User: The target is a Pseudomonas gas vesicle protein: MVWHGRQTDWLLQRLVQLVNNTELEFGITLTVDAGLISGQLISGKHYFKTMAEAFGGGSADETQEIRDAFKSLWLDEDEGGSPPVQFIHLKNARFFIGGQLEPHGVLWRGTIASVTGFNLGELVA
The starting binder is a nanobody: QVQLQESGGGLVQAGGSLRLSCAASGSLSSDNMMGWYRQAPGKQREFVAISIETLRLYAGSVKGRFTISRDNAKNTVYLQMNSLEPEDTAVYYCNVLYPPKDYWGQGTQVTVSA

Modelled complex:
């Protein structure tokens, strides 16, 4: 692991690595350029599995092709425990913009480098 | 640079309790992530619990039975294990995250007999 620069939070990288290598999920709030985003921190594997399931309404052949593509992506994430993680994934993610928390959560993926701060726990509306 | 020493393991009957301790020899702040992992024979090492700041997280299989705690004055983390079951039998390892490295203890054996 290489800790270059001061813009990547090593603790956040370790928390992301932890959820990538376990079944843990927990609340977190991230400070990003758009404001705050609040949700449950999840693994990359969970993120891509959920994406694959979202495309599961098509034909059996089309659905399997999509699932296979996403499966390829999450296998790489699962094996990346030694290199520094670069991406962070949330479920039920809601932006807090303009004094309001978005009413519906979404699945969200971003870079750890784009996070300027974080706190444990979700925002409560 | 940091050395970790686990203690408190042993043989216990199902339904019993044990308290594991992990003492750190180096300088350790309350902001360090400390935790417990375990490895049963023939299985991969698995997460048990972590403590960081006020956050305590547990594996689903131990939630409600195990409690992680700290004594910052002694640089020691504890794992209170209640209602032990035979499937809790494993070597338990203490872990501390210090960038750029994780530090691990030698492990302490916990054996739960039926």
């Amino acid at each position: 692991m290489v800790w270059h620069g001061r813009q990547t939070d090593w603790l956040l990288q370790r928390l992301v690595q932890l959820v990538n290598n376990t079944e843990l999920e927990f609340g977190i709030t991230l400070t990003v350029d758009a404001g705050l985003i609040s949700g449950q921190l999840i693994s990359g594997k969970h993120y891509f599995k959920t994406m694959a399931e979202a495309f599961g309404g098509g034909s059996a052949d089309e659905t399997q092709e999509i699932r296979d593509a996403f499966k390829s992506l999450w296998l790489d994430e699962d094996e990346g425990g030694s290199p520094p993680v670069q991406f962070i994934h949330l479920k039920n993610a809601r932006f807090f913009i303009g004094g309001q928390l978005e009413p519906h959560g979404v699945l969200w993926r971003g870079t750890i480098a784009s996070v300027t701060g974080f706190n444990l726990g979700e925002l409560v509306a | 640079q940091v050395q970790l020493q686990e203690s408190g393991g042993g043989l216990v009957q199902a339904g019993g309790s044990l308290r594991l301790s992990c003492a750190a020899s180096g300088s350790l702040s309350s902001d360090n992530m400390m935790g417990w992992y375990r490895q049963a024979p023939g299985k991969q090492r698995e997460f048990v619990a972590i403590s960081i700041e006020t956050l305590r997280l547990y594996a689903g299989s131990v939630k409600g039975r195990f409690t992680i705690s700290r004594d910052n004055a002694k640089n020691t983390v504890y794992l209170q294990m209640n209602s032990l079951e035979p499937e809790d039998t494993a070597v338990y390892y203490c872990n501390v995250l210090y960038p750029p490295k994780d530090y691990w203890g030698q492990g302490t054996q916990v054996t739960v007999s039926a």
Where is the site?

Expert: It takes in the target's helical W10, L11, R14, L15 and L18, strand residues F26 and L120, and loop residues T22, L24 and E25. Numbering is sequential along each chain, with no antibody scheme. Every structure and binding effect here is computed, not measured. Each design is built on the best so far, called the reference, beginning with the starting binder.

User: The starting binder has no reliable pose, so its CDR2 residue L57 has no known contacts. Is the L57->Q variant a stronger binder than the reference?

Expert: Yes, it is predicted to be stronger, and becomes the reference. Q57 rests against the target's L24. Glutamine's longer reach may let it cover that leucine while keeping its polar tip in water.

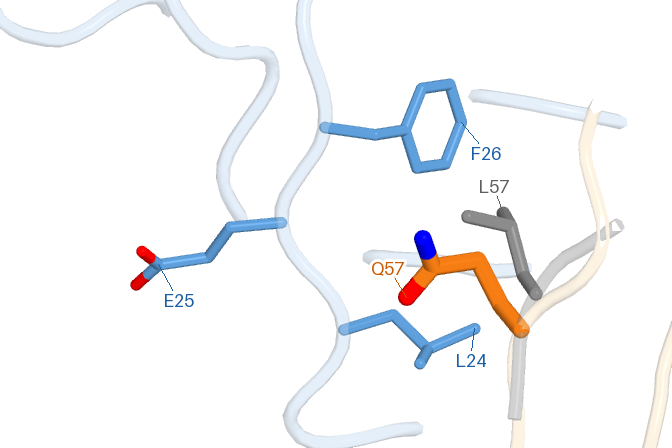
L57->Q near the target's L24, E25 and F26, with the old side chain gray, the new one orange and target residues blue. Each close-up shows one of several predicted models, with close polar atoms joined by dashes; some don't hold up in repeat predictions, and the text doesn't count them.

User: Next door, the binder's Y58 only grazes the target's L24. Say we engineer Y58->F. Gain, loss, or no real change?

Expert: No real change is predicted, so Y58 stays. F58 grazes L24 too, suggesting that the hydroxyl contributes little.

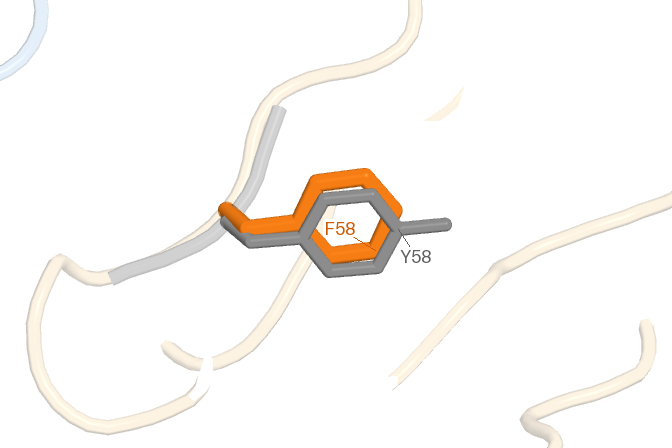
Y58->F, with no target residue close enough to draw.

User: L55 in CDR2 lies against the target's F26 and L120. Would L55->Y likely compromise the binder's hold?

Expert: Yes, the predicted loss is large, and L55 is kept. The variant has no dependable pose. Leucine suits these greasy strand residues, whereas tyrosine's bulky ring and polar hydroxyl may not fit.

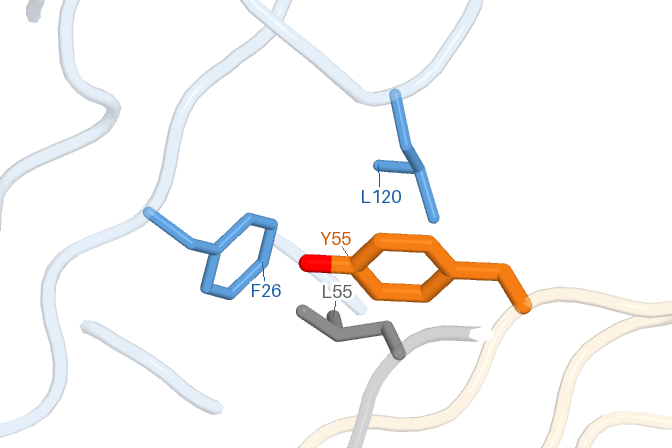
L55->Y with the target's F26 and L120.

User: P99 in CDR3 sits against the target's W10. Tell me plainly whether P99->G helps or harms binding.

Expert: It helps, in the prediction, and joins the reference. G99 only brushes W10, so added contact here is not the explanation. Replacing rigid proline with flexible glycine may let the loop settle more comfortably.

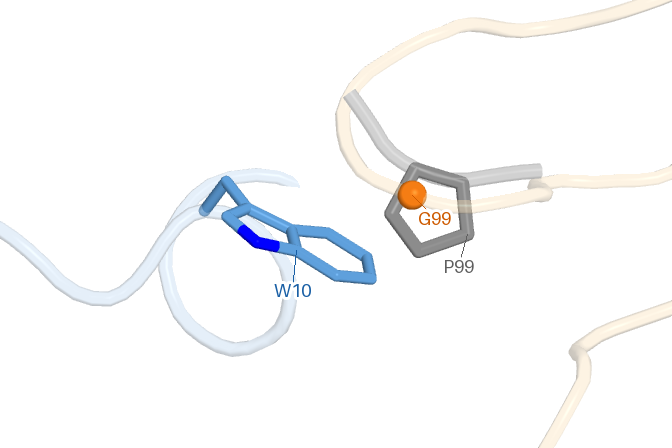
P99->G beside the target's W10.

User: M33 in CDR1 leans on the target's R14. Does M33->L bring about stronger binding?

Expert: No, predicted binding matches the reference, which keeps M33. L33 touches both R14 and the target's L15, but the extra contact brings no evident benefit. Either hydrophobic side chain seems adequate.

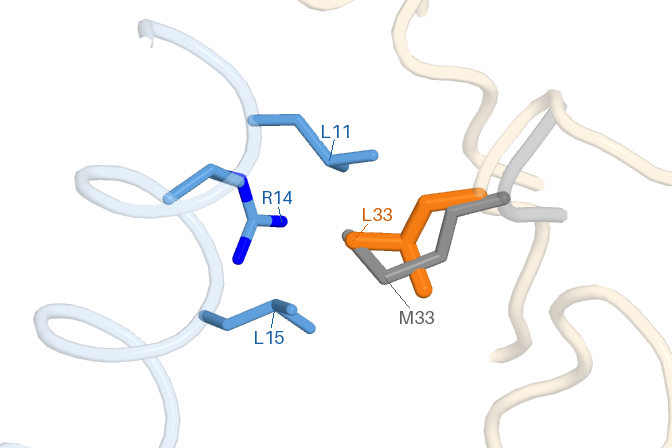
M33->L among the target's L11, R14 and L15.

User: I52 in CDR2 contacts the target's L11 and L120, while N95 at the base of CDR3 just skims its R14. How does a design with both I52->L and N95->Y stack up?

Expert: Ahead in predicted binding, and both edits carry forward. L52 keeps L11 and L120 and adds the target's L15, while Y95 still only skims R14. Elsewhere, the binder's E53 now meets L120, its L97 meets L11, and its P100 backbone hydrogen-bonds to R14. Leucine's different branching may suit this hydrophobic patch, but neither edit is tested alone, so the credit can't be assigned.

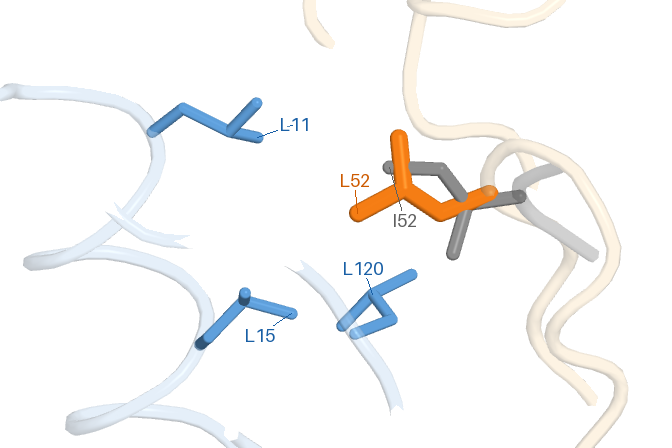
I52->L with the target's L11, L15 and L120.

User: K101 in CDR3 makes glancing contact with the target's R14. Is the K101->E variant a stronger binder?

Expert: No, it is modelled as equivalent, and K101 remains. An acid might be expected to attract arginine, but E101 forms no lasting contact with the target.

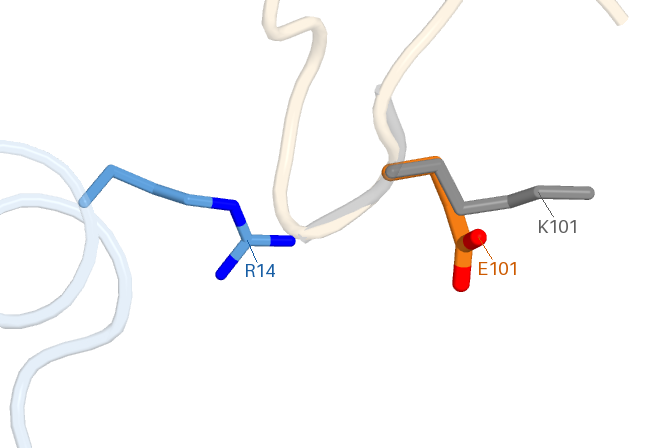
K101->E near the target's R14.

User: E53 in CDR2 rests on the target's L120. Say we introduce E53->Q. Gain, loss, or no real change?

Expert: No real change in computed binding, so E53 stays. Q53 rests on L120 as well. The contact probably depends on their shared shape more than on charge.

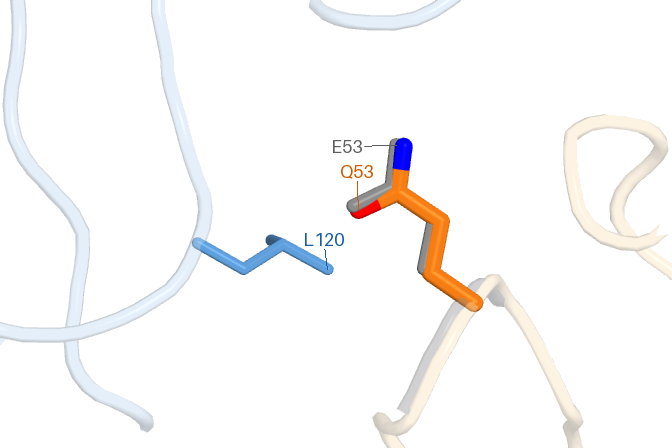
E53->Q against the target's L120.

User: D102 in CDR3 forms a salt bridge with the target's R14. Would D102->N likely compromise the hold?

Expert: Yes, severely, by the prediction, and D102 is retained. No convincing pose emerges. Asparagine is about the same size but neutral, which points to the negative charge as what matters opposite R14.

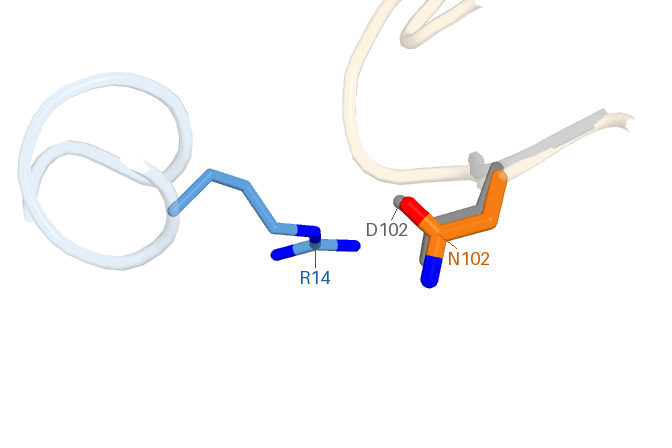
D102->N laid onto the earlier design's pose, with the target's R14.

User: At that same salt bridge, tell me plainly whether D102->Y helps or harms.

Expert: It harms predicted binding greatly, so D102 stays. Again the pose is uncertain. An aromatic ring can stack with arginine, but here it apparently cannot replace the charge pair.

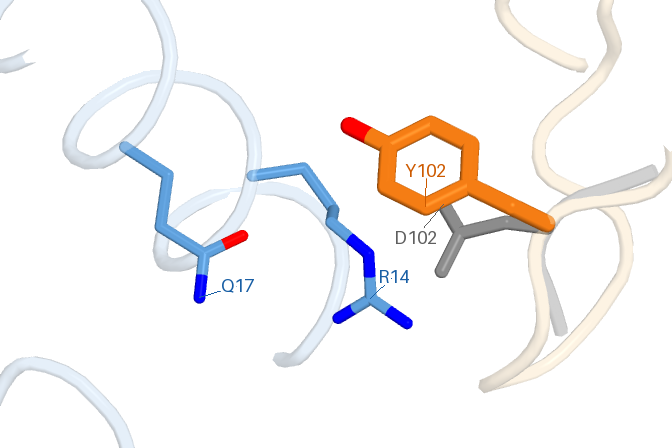
D102->Y laid onto the earlier design's pose, with the target's R14 and Q17.

User: P100 in CDR3 lies against the target's W10, and its backbone hydrogen-bonds to R14. Does P100->G bring about stronger binding?

Expert: No, modelled binding is level with the reference, which keeps P100. G100 gives up the W10 contact but holds the hydrogen bond, which needs no side chain. The proline ring appears dispensable.

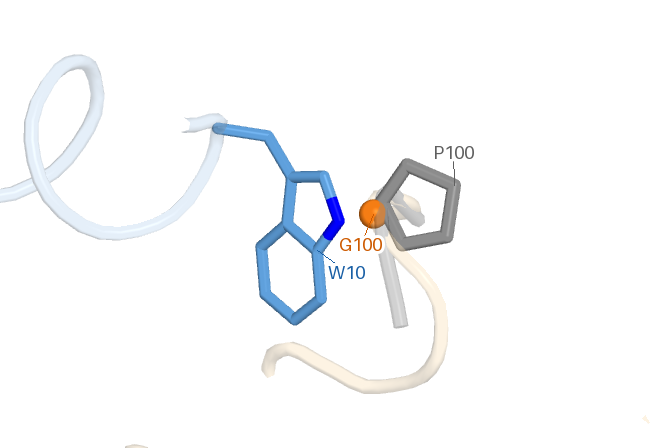
P100->G beside the target's W10.

User: T54 in CDR2 has no persistent contact with the target. How does T54->S stack up?

Expert: Roughly level in the prediction, and T54 stays. S54 doesn't engage the target either, so the missing methyl group probably goes unnoticed.

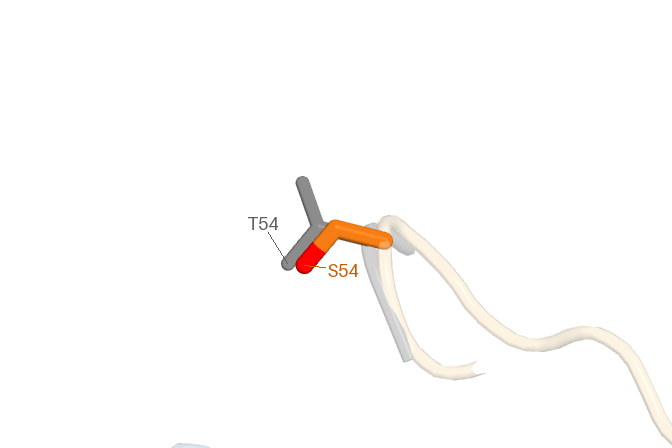
T54->S, with no target residue within drawing range.

User: In the current reference, the binder's Q57 covers the target's L24 and F26. Is the Q57->N variant a stronger binder?

Expert: No, it is predicted to be much weaker, and Q57 is kept. N57 touches L24 but not F26, and the binder's L97 loses the target's L11, hinting at a wider shift. Asparagine, like the original leucine, is shorter than glutamine, so reach may be what this position needs.

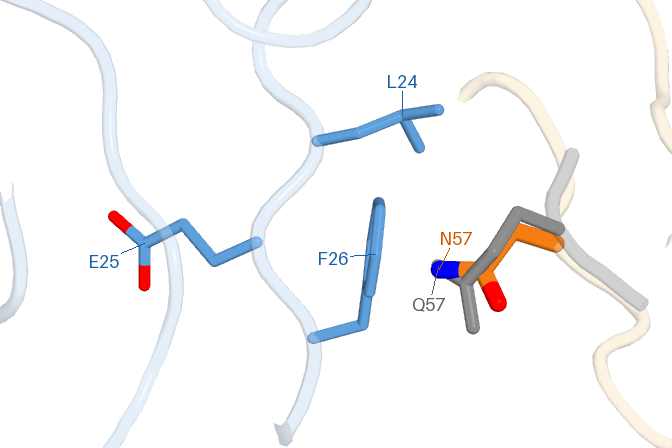
Q57->N near the target's L24, E25 and F26.

User: Back to the binder's K101, which grazes the target's R14. With K101->R, is it gain, loss, or no real change?

Expert: No real change is expected, so K101 remains. R101 makes no stable target contact. With lysine, glutamate and arginine all comparable, charge seems unimportant here.

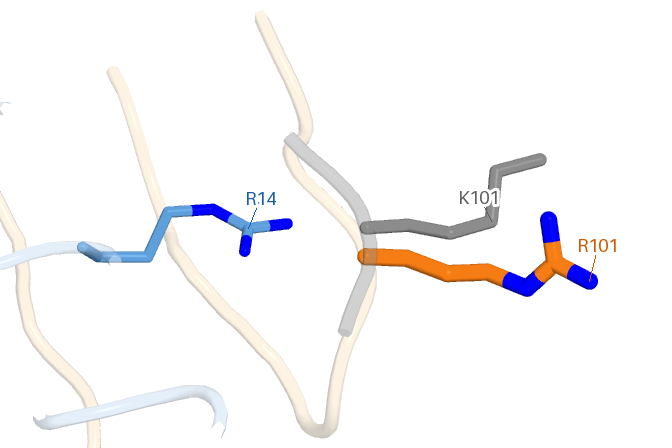
K101->R near the target's R14.

User: The binder's G99 lightly brushes the target's W10. Would G99->I likely compromise the hold?

Expert: Yes, the computed loss is large, and G99 stays. The variant finds no trustworthy pose. Isoleucine is bulky and branched near the backbone. Since glycine also beats proline, the loop probably needs freedom or space here more than hydrophobic contact.

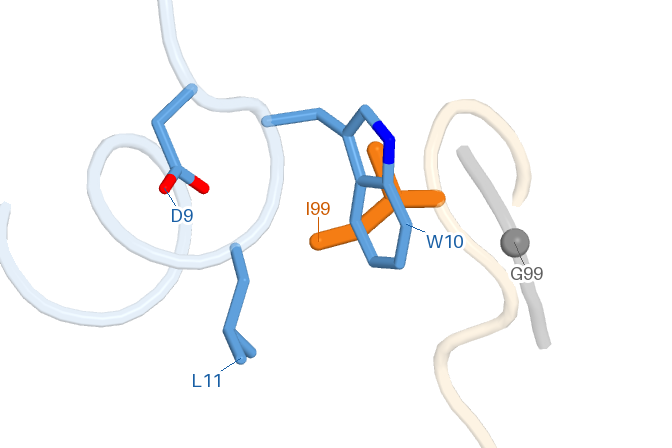
G99->I laid onto the earlier design's pose, with the target's D9, W10 and L11.

User: L97 in CDR3 nestles against the target's W10, L11 and R14. Tell me plainly whether L97->S helps or harms.

Expert: It harms predicted binding, so L97 is retained. S97 only grazes R14 and no longer meets W10 or L11. The binder's D102 gains packing against R14, without making up the loss. Small, polar serine likely leaves this greasy helix face poorly covered.

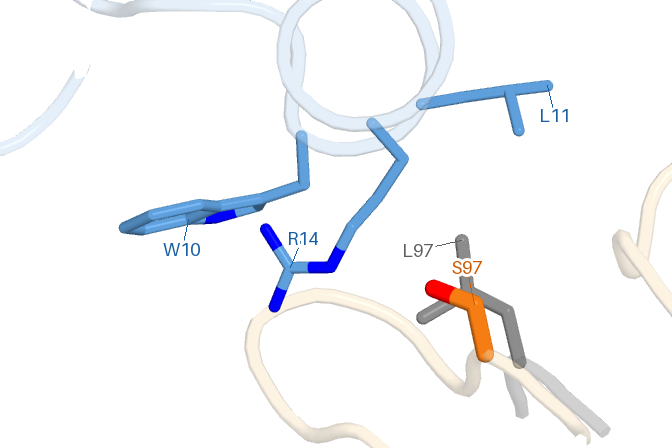
L97->S with the target's W10, L11 and R14.

User: D31 in CDR1 has only a faint contact with the target's L11. Does D31->E bring about stronger binding?

Expert: No, it is predicted to match the reference, and D31 stays. E31 touches L11 just as faintly. A longer acid presumably has little to offer a leucine.

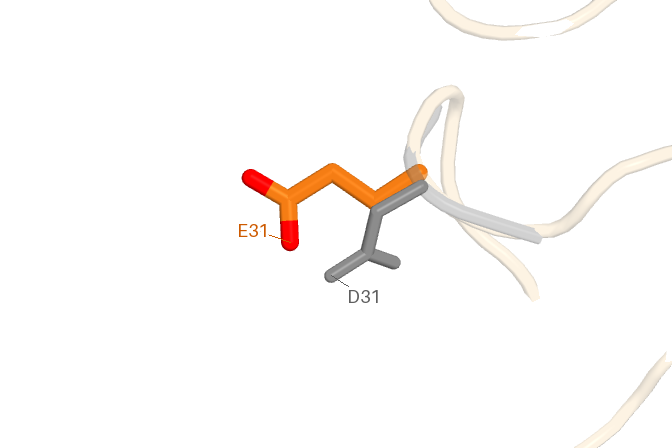
D31->E, with no target residue near enough to show.

User: Return to the binder's P100, with its W10 contact and backbone bond to the target's R14. How does P100->A stack up?

Expert: Roughly level in modelled binding, so P100 is kept. A100 preserves both interactions. Proline, glycine and alanine all make the hydrogen bond, suggesting that the backbone matters more than the side chain.

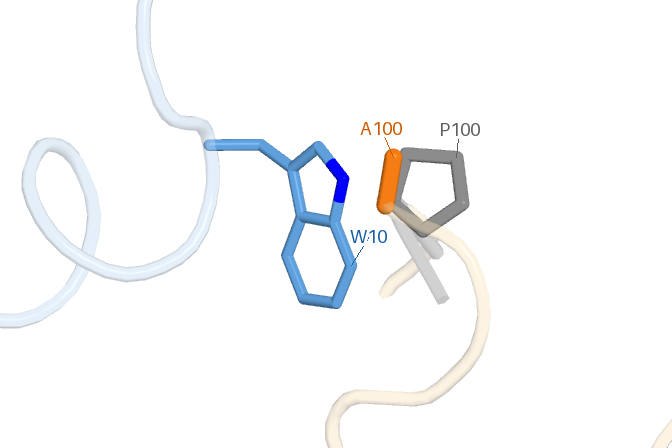
P100->A beside the target's W10.

User: Which design is best overall?

Expert: The one carrying I52->L, L57->Q, N95->Y and P99->G. It is predicted to bind far better than the starting binder, though its modelled interface is only moderately certain.
Its sequence is: QVQLQESGGGLVQAGGSLRLSCAASGSLSSDNMMGWYRQAPGKQREFVAISLETLRQYAGSVKGRFTISRDNAKNTVYLQMNSLEPEDTAVYYCYVLYGPKDYWGQGTQVTVSA

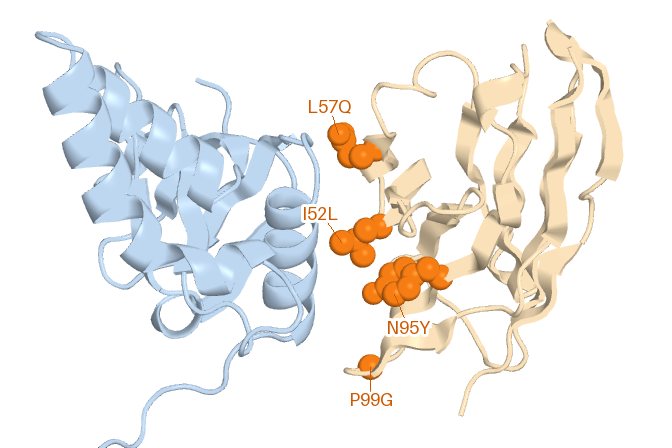
The whole final complex, with the target pale blue, the binder pale orange and side chains that differ from the start as orange spheres.

User: So what does this target want from a binder?

Expert: The predictions favor hydrophobic coverage of the helix and strands, together with a charge pair at the target's R14. In the binder's CDR3, that means a negative D102 opposite R14, a leucine-like side chain at 97 against W10, L11 and R14, and glycine at 99. Position 100 offers a backbone hydrogen bond to R14 and tolerates proline, glycine or alanine.

In CDR2, they favor leucine at 55 against the target's F26 and L120, and glutamine's reach at 57 across L24 and F26. The binder's L52 spans L11, L15 and L120, though its benefit is seen only together with Y95. Its framework F47 covers the target's L18, T22 and L24, and its I50 covers L18, but neither is varied. Binder positions 31, 33, 53, 54, 58 and 101 accept the substitutions tried without predicted gain.

The predictions argue against removing the charge at 102, putting a large aromatic at 55, shortening 57, placing a bulky or rigid residue at 99, or making 97 small and polar.